Minibinder mutants against a Bacteroidota orotate phosphoribosyltransferase

The target was a protein annotated as an orotate phosphoribosyltransferase from an unclassified Bacteroidota organism, and the sequence used may be only one domain of it.

Target sequence: MKTFESKLIVIAKSKQEIFTFLSDFRNFEKLMPKEVSKWSAQEGSCSFTISNMAELNMKFGDCVEFSNINIISSGRNPFNYNLKLNIIEIDSNSSQFSAIFEADLNPMIAMMASRPLTNFVDTLGDKLQEVLS

Starting binder, a helical protein of 84 residues: DEEELELELLAFIIIFMPEDEKELRKEIRKILESLEANSAMMETGMAMVLKLRKQNLPRFEQFVDVFEEEYEEVKKELEKKKKQ

In silico complex, binder last:
């Protein structure tokens, strides 16, 4: 698996506020780029389409309450992946956030994907900060 | 279908690339330069990208055109290096 890590950011919210927001796929939709459409959220799972071409399906995996959220590919997907969201409390009103995207990619795709997928995970954090502000 | 899944994967990656043509070209050139040491990998990448042209989707048309242009430039540069 290849790994793509976000920068660390500070969000002016408690770890509980961030975790509660991210644990609901209806909220998670707000963090996705404009090319994402046909978002469908169930309890603990979601599906969506990218540019009317790619279909992705994912669910919550193992989580550590207020600290870590693991999102994993589930069902039909073009590739296997997971997204690990990390929340570290700074104080009662602020937290550090970072994200790690892991994916099974062939070597050629992995080389093409390095900067785009790092940008993806950085953007998740930036959007989260914006939406929660 | 494995080809369909590969195109879906490529589509997923492309939406996170720059939309500005100048920035897109810079990113694509970096990709091709990282692939150039392995000509088979570079050719496989170009072949996969060309399959997107058949999808006739505007979002990907720019990517495919720029990728093809930079691919041909990198090939020309490699041919010059072999003659030196």
């Amino acid at each position: 698996m290849k790994t793509f890590e976000s920068k660390l950011i500070v969000i002016a919210k408690s770890k509980q506020e961030i975790f509660t927001f991210l644990s609901d796929f209806r909220n998670f939709e707000k963090l996705m780029p404009k090319e994402v459409s046909k978002w469908s959220a169930q309890e603990g799972s979601c599906s969506f389409t990218i540019s009317n071409m790619a279909e992705l399906n994912m669910k919550f995996g193992d989580c550590v309450e207020f600290s870590n959220i693991n999102i994993i590919s589930s069902g039909r997907n073009p590739f296997n992946y997971n997204l690990k969201l990390n929340i570290i409390e700074i104080d009662s009103n602020s937290s550090q956030f970072s994200a790690i995207f892991e994916a099974d990619l062939n070597p050629m795709i992995a080389m093409m994907a390095s900067r785009p997928l790092t940008n993806f995970v950085d953007t998740l954090g930036d959007k989260l900060q914006e939406v929660l502000s | 279908d494995e080809e369909e899944l590969e195109l879906e994967l490529l589509a997923f990656i492309i939406i996170f690339m720059p939309e500005d043509e100048k920035e897109l070209r810079k990113e694509i050139r970096k990709i091709l330069e990282s692939l150039e040491a392995n000509s088979a990998m570079m050719e496989t990448g170009m072949a996969m990208v060309l399959k997107l042209r058949k999808q006739n989707l505007p979002r990907f048309e720019q990517f495919v055109d720029v990728f093809e242009e930079e691919y041909e430039e990198v090939k020309k540069e490699l041919e010059k290096k072999k003659k030196q």

The site on the target was largely hydrophobic. It took in a helical stretch from Pro107 to Phe120, the strand residues Ile50 and Met53 to Leu56, and loops carrying Pro33, Glu35, Arg76, Pro78 and Phe79. The binder laid its first helix across this surface, with its other helices touching on either side. All structures and binding effects here were computed rather than measured, and they may be mistaken.

The first mutant, Glu8Lys in the binder's first helix, had lower predicted affinity than the starting design and was dropped. Glu8 had formed a salt bridge with the target's Arg76 and a hydrogen bond to the backbone of Glu55. Lysine still lay against Ala54 and Pro78 but made neither polar contact, and its positive charge was probably unwelcome beside an arginine.

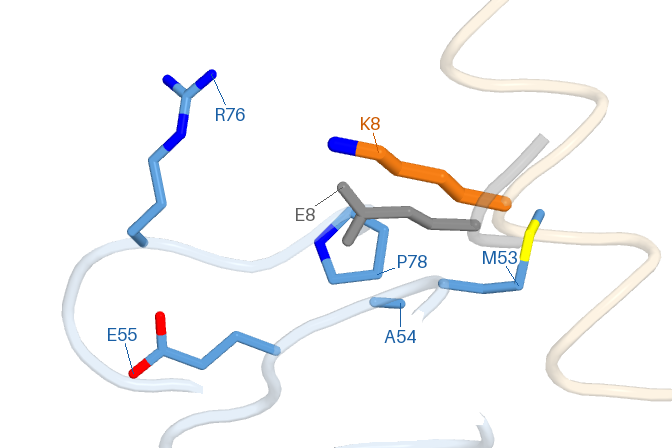
Glu8Lys near the target's Ala54, Glu55, Arg76 and Pro78, with the old side chain in gray, the new one in orange and target residues in blue. Only one of the repeated predictions is pictured each time, with dashes for its possible hydrogen bonds; some don't hold up in repeat predictions, and the text doesn't count them.

With Leu9Ala, also in the first helix, computed binding went up sharply. Leucine had touched the target's Phe79, Leu105 and Ile109. Alanine kept only Phe79, while the binder's Ile13, one turn along, newly reached the target's Leu117. The leucine may have been too bulky to let the helix settle into the site. This mutant became the running best.

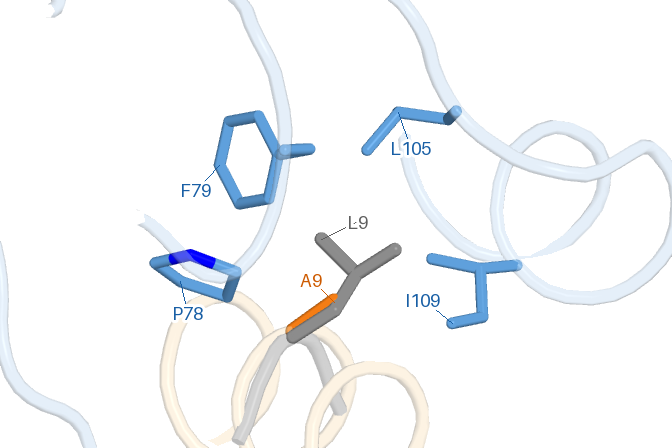
Leu9Ala beside the target's Phe79, Leu105 and Ile109.

Glu8Gly, Leu10Phe and Leu35Met together left predicted affinity about level, and were not kept. Glycine gave up the polar contacts at position 8, while Phe10 and, from the second helix, Met35 both rested on the target's Met112. Either that packing made up for the loss, or the earlier lysine had suffered more from its charge than from the missing salt bridge.

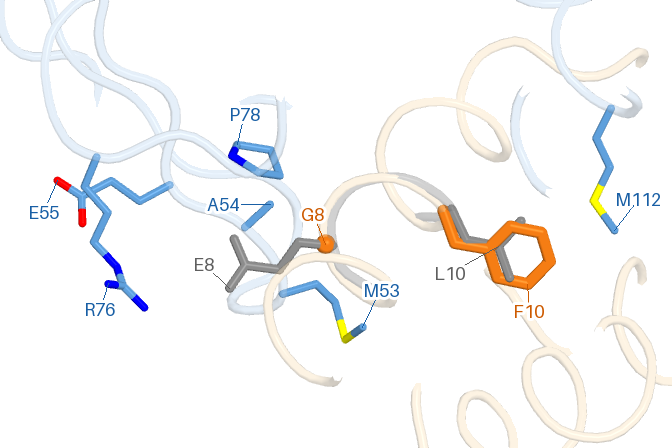
Glu8Gly and Leu10Phe with the target's Ala54, Glu55, Arg76, Pro78 and Met112.

Phe12Leu underperformed the running best in silico. From the middle of the first helix, the phenylalanine had reached into a pocket lined by the target's Ile50, Leu56, Phe79, Phe101, Leu117 and Phe120. Leucine held on to Ile50, Leu56 and Phe79 but fell short of the rest, which suggested that the pocket needed a large side chain as well as a hydrophobic one.

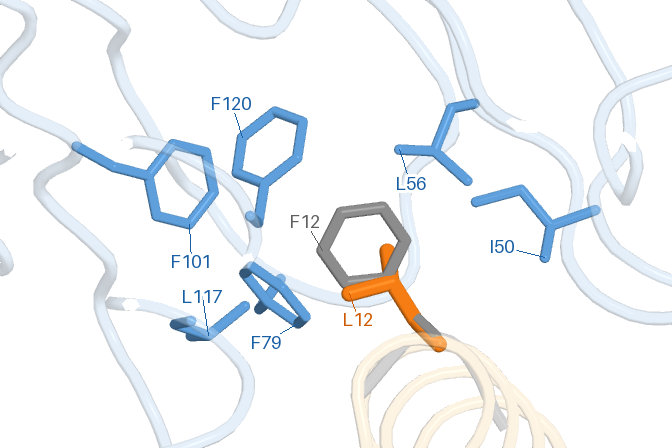
Phe12Leu among the target's Ile50, Leu56, Phe79, Phe101, Leu117 and Phe120.

The combination of Glu8Met, Phe12Gln and Phe16Leu was far less likely to bind, by the model. Gln12 lost the pocket and touched only the target's Met53. Leu16 merely grazed Pro33, Pro116 and Leu117, without the backbone hydrogen bond that Phe16 had made to Asn119, and Met8 lacked the glutamate's polar contacts. An emptied pocket was a plausible cause, though the three mutations could not be separated.

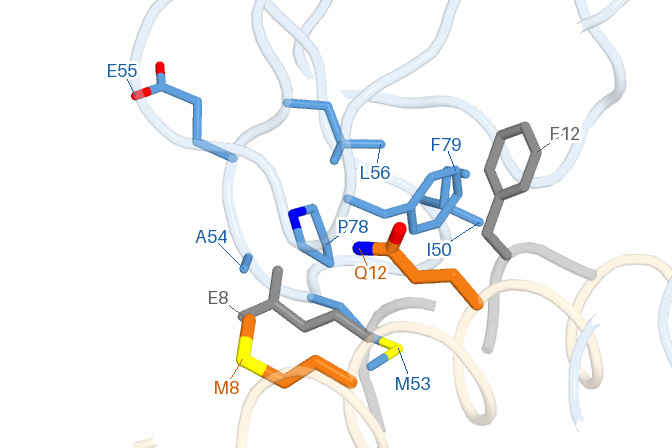
Phe12Gln and Glu8Met with the target's Ile50, Met53, Ala54, Glu55, Leu56 and Phe79.

For Ile13His, the predicted effect was strongly negative. Isoleucine had sat against Ile109, Ala113, Pro116 and Leu117 of the target's helical stretch. Histidine left Pro116 and reached toward Phe79 and Leu105, and the binder's Phe12 lost touch with Phe120. Burying a polar ring among nonpolar side chains probably cost more than the new contacts returned.

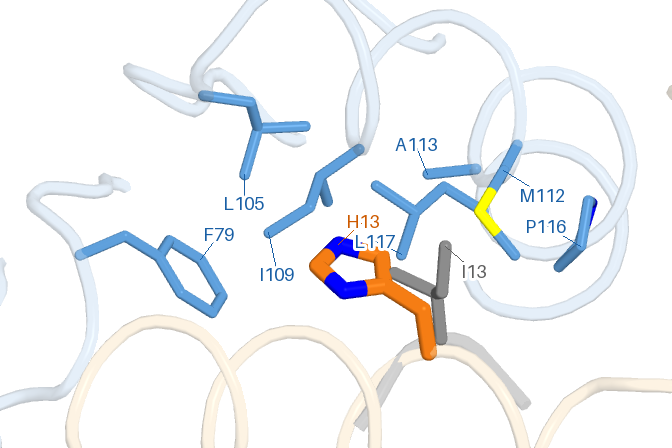
Ile13His among the target's Phe79, Leu105, Ile109, Ala113, Pro116 and Leu117.

Met41Phe, in the third helix, made no real difference to computed binding and was set aside. Methionine had touched the target's Met111, and the ring added Pro107 and Met108. Covering more of this patch apparently earned little.

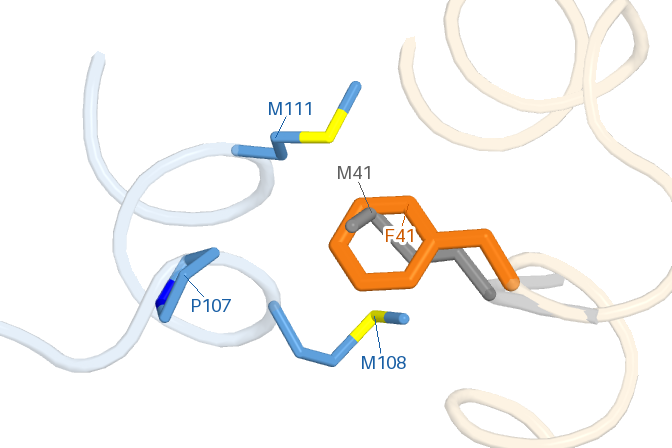
Met41Phe against the target's Pro107, Met108 and Met111.

Computed binding went down when Leu5Ala, Ile31Val and Leu52Tyr were combined. Ala5 stayed on the target's Pro78, Val31 touched Met111 as well as Met112, and Tyr52 lay more firmly on Met53 than the leucine had. The binder's Glu8 lost its hydrogen bond to Glu55, but the contacts offered no clear explanation for the decline.

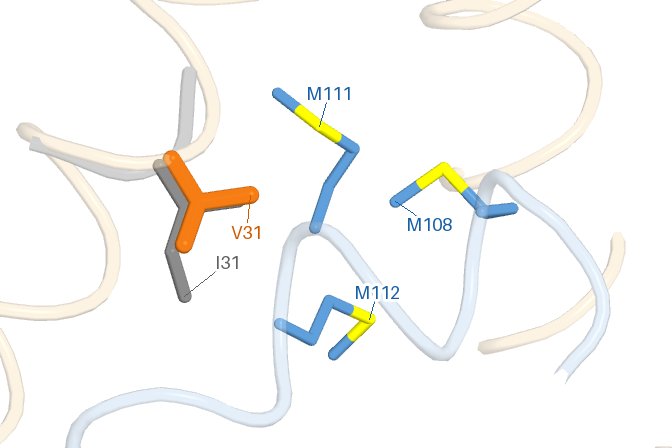
Ile31Val next to the target's Met108, Met111 and Met112.

Leu5Lys performed on a par with the running best in silico and was not adopted. Lysine lay against the target's Pro78 as leucine had, presumably using the nonpolar part of its side chain. The hydrogen bond from the binder's Glu8 to Glu55 disappeared here too, so that loss alone was unlikely to explain the previous mutant.

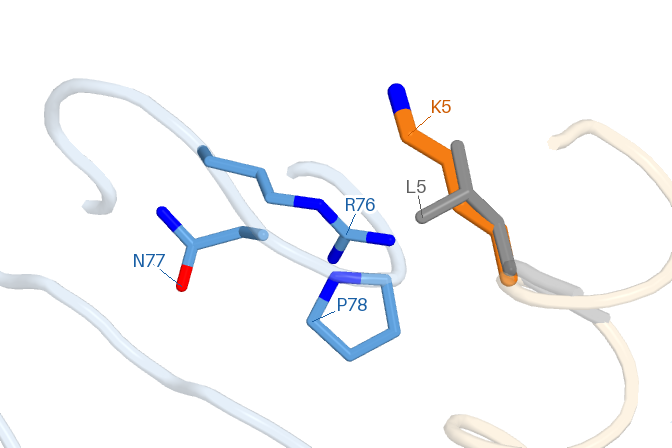
Leu5Lys beside the target's Arg76, Asn77 and Pro78.

The predicted effect of Arg59Tyr, in the fourth helix, was neutral, so the arginine stayed. Its salt bridge with the target's Glu35 gave way to a hydrogen bond from the tyrosine, which also packed against Glu35 and Ser51. The two arrangements seemed to be worth about the same.

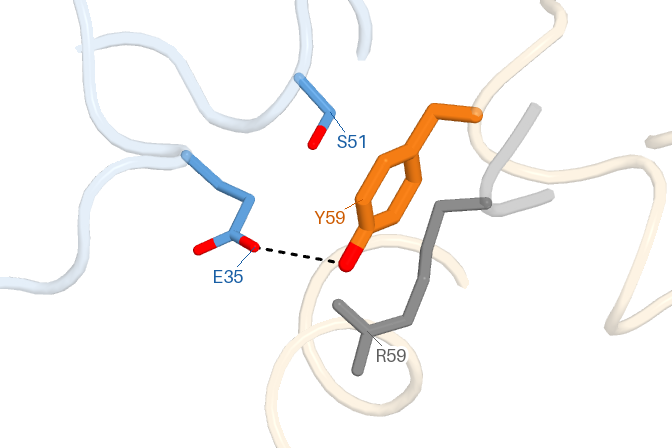
Arg59Tyr with the target's Glu35 and Ser51, the old binder overlaid on the new pose.

A mutant carrying Phe16Leu, Met17Gln and Phe60Asn had much lower predicted affinity. Leu16 touched the target's Pro116, Leu117 and Phe120 but lost Pro33 and the backbone hydrogen bond to Asn119. Gln17 remained on Pro116, while Asn60 hardly reached the surface that Phe60 had covered at Ser51 and Met53. The binder's Phe12 also slipped away from Phe101 and Phe120. Removing two aromatic rings may have loosened the whole fit, although Phe16Leu was never tested alone.

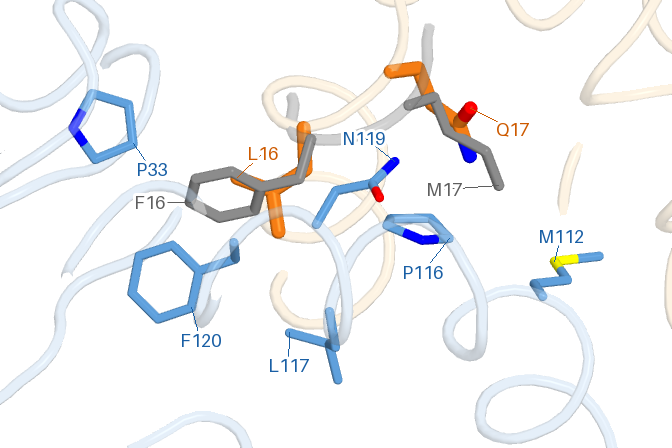
Phe16Leu and Met17Gln with the target's Pro33, Pro116, Leu117, Asn119 and Phe120.

Glu3Phe, Ile15Val and Gly45Ser together outperformed the running best in silico. Position 3 had no stable contact with the target before or after. Val15 stayed on the target's Glu35 and exchanged Ile50 for Pro33, and Ser45 in the third helix rested on Met108, which glycine had only brushed. Either interface change could have improved the fit, but none of the three was isolated. All were carried forward in the new running best.

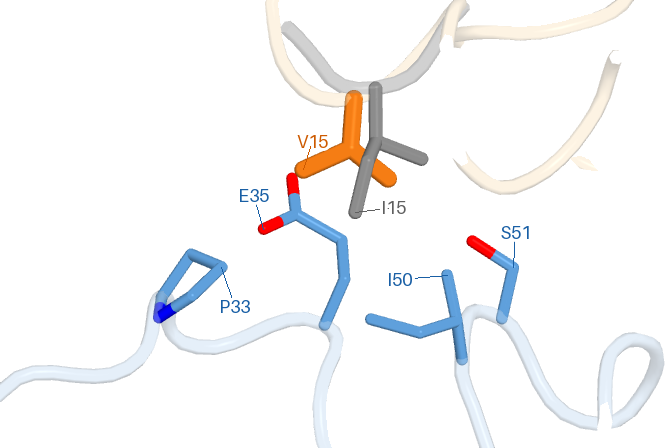
Ile15Val near the target's Pro33, Glu35, Ile50 and Ser51.

Predicted affinity held steady with Met17Phe, in the loop after the first helix, and the mutation was not kept. Both side chains lay on the target's Pro116, so one hydrophobic residue seemed to serve as well as the other.

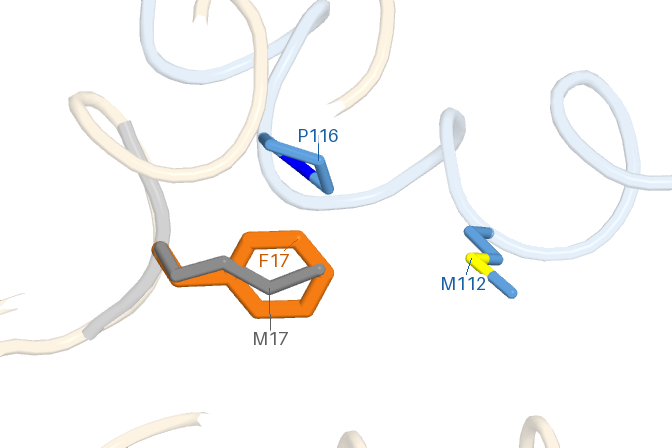
Met17Phe beside the target's Met112 and Pro116.

With Glu6Arg, Ala9Val and Leu35Trp, computed binding went down steeply. Arg6 lost the glutamate's hydrogen bond to the target's Asn106 and its packing on Ile109. Trp35 moved from Met111 to Met108 and Met112, hydrogen bonding to the Met108 backbone. Val9 added Pro78, but the binder's Ile13 lost Leu117, the contact it had gained when position 9 shrank. This fitted the idea that bulk at position 9 props the helix up, though the other mutations may have shared the cost.

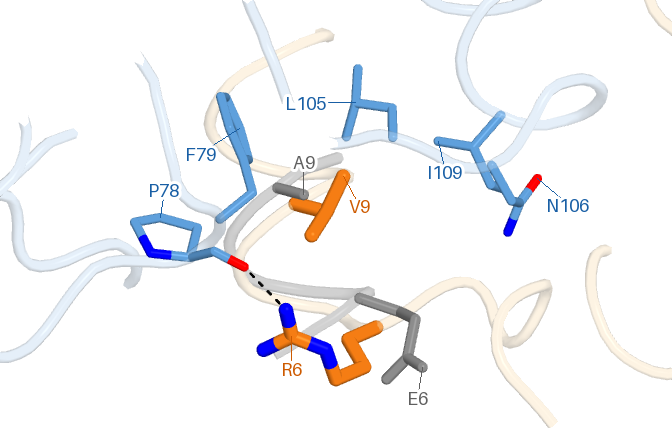
Ala9Val and Glu6Arg with the target's Pro78, Phe79, Asn106 and Ile109.

Ile13Leu was more likely to bind, by the model. Leucine kept the target's Ala113, Pro116 and Leu117 and added Met112. Unlike histidine it was fully nonpolar, and with its branch further from the backbone than isoleucine's, it may have matched this surface better. It was carried forward as the running best.

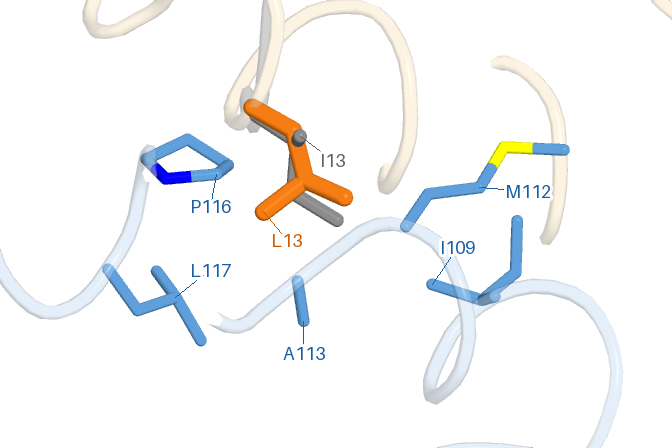
Ile13Leu against the target's Met112, Ala113, Pro116 and Leu117.

Met17His had a negative predicted effect. Histidine still touched the target's Pro116, but elsewhere the binder's Met48 lost Met112, its Phe60 lost Met53, and its Glu19 came close to the like charge of Glu35. Since phenylalanine had been tolerated here, polarity was a likelier problem than the ring itself.

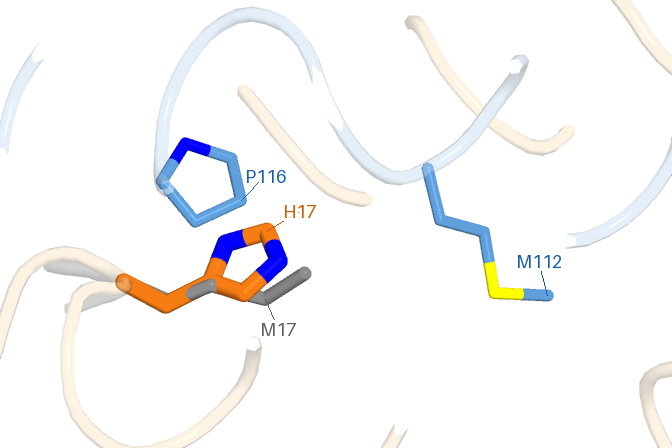
Met17His beside the target's Met112 and Pro116.

Glu6Gly, Phe16Trp and Leu57Asn left the binder about as likely to bind, by the model, and were not retained. Trp16 kept the target's Pro33, Pro116 and Phe120, preserved the backbone hydrogen bond to Asn119 and extended to Thr123. Gly6 lost the hydrogen bond to Asn106, and loop position 57 only skimmed Ser51 either way. A larger aromatic seemed acceptable at position 16, though gains and losses may have cancelled.

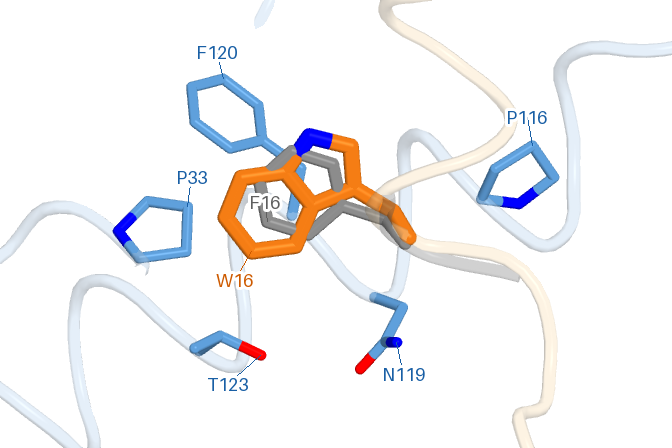
Phe16Trp among the target's Pro33, Pro116, Asn119, Phe120 and Thr123.

Computed binding was essentially unchanged by Glu27Ser in the second helix, and the glutamate was kept. Serine gave up the salt bridge with the target's Arg115 and scarcely reached that residue. The pair probably contributed little, as is common for charges near solvent.

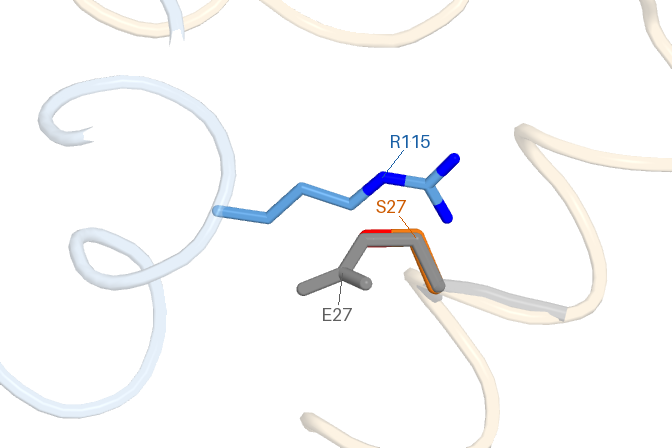
Glu27Ser next to the target's Arg115.

The best design overall carried Glu3Phe, Leu9Ala, Ile13Leu, Ile15Val and Gly45Ser. Its predicted affinity was far higher than the starting design's, and its interface was modelled with confidence.

Final sequence: DEFELELEALAFLIVFMPEDEKELRKEIRKILESLEANSAMMETSMAMVLKLRKQNLPRFEQFVDVFEEEYEEVKKELEKKKKQ

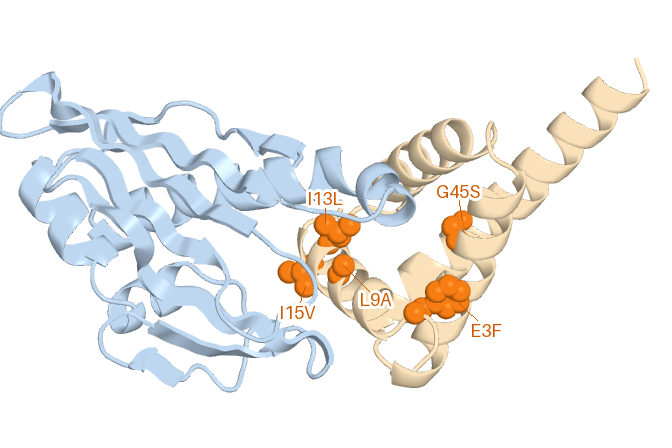
The final complex, with the target in pale blue, the binder in pale orange and the side chains that differ from the start as orange spheres.

The predictions favored a binder whose first helix carried the interface through positions 9, 12, 13 and 16. Position 9 did best as a small alanine facing the target's Phe79. Position 12 needed a large hydrophobic side chain, here phenylalanine, for the pocket between Ile50, Leu56, Leu117 and Phe120. Position 13 preferred leucine against Met112, Ala113, Pro116 and Leu117. Position 16 appeared to suit an aromatic ring between Pro33, Pro116 and Phe120, although that evidence came only from combined mutants. Around this core, the predictions favored a hydrophobic residue at 17, glutamate over lysine at 8, and Phe3, Val15 and Ser45 as a set.

The changes to avoid, by the model, were bulk at position 9, a smaller or polar residue at 12, histidine at 13 or 17, and a positive charge at 8 beside the target's Arg76. The binder's positions 5, 27, 41 and 59 each tolerated a substitution, and neither the salt bridge to Arg115 nor the one to Glu35 was essential. Computed binding seemed to depend more on a close nonpolar fit along the first helix than on extra contacts around it.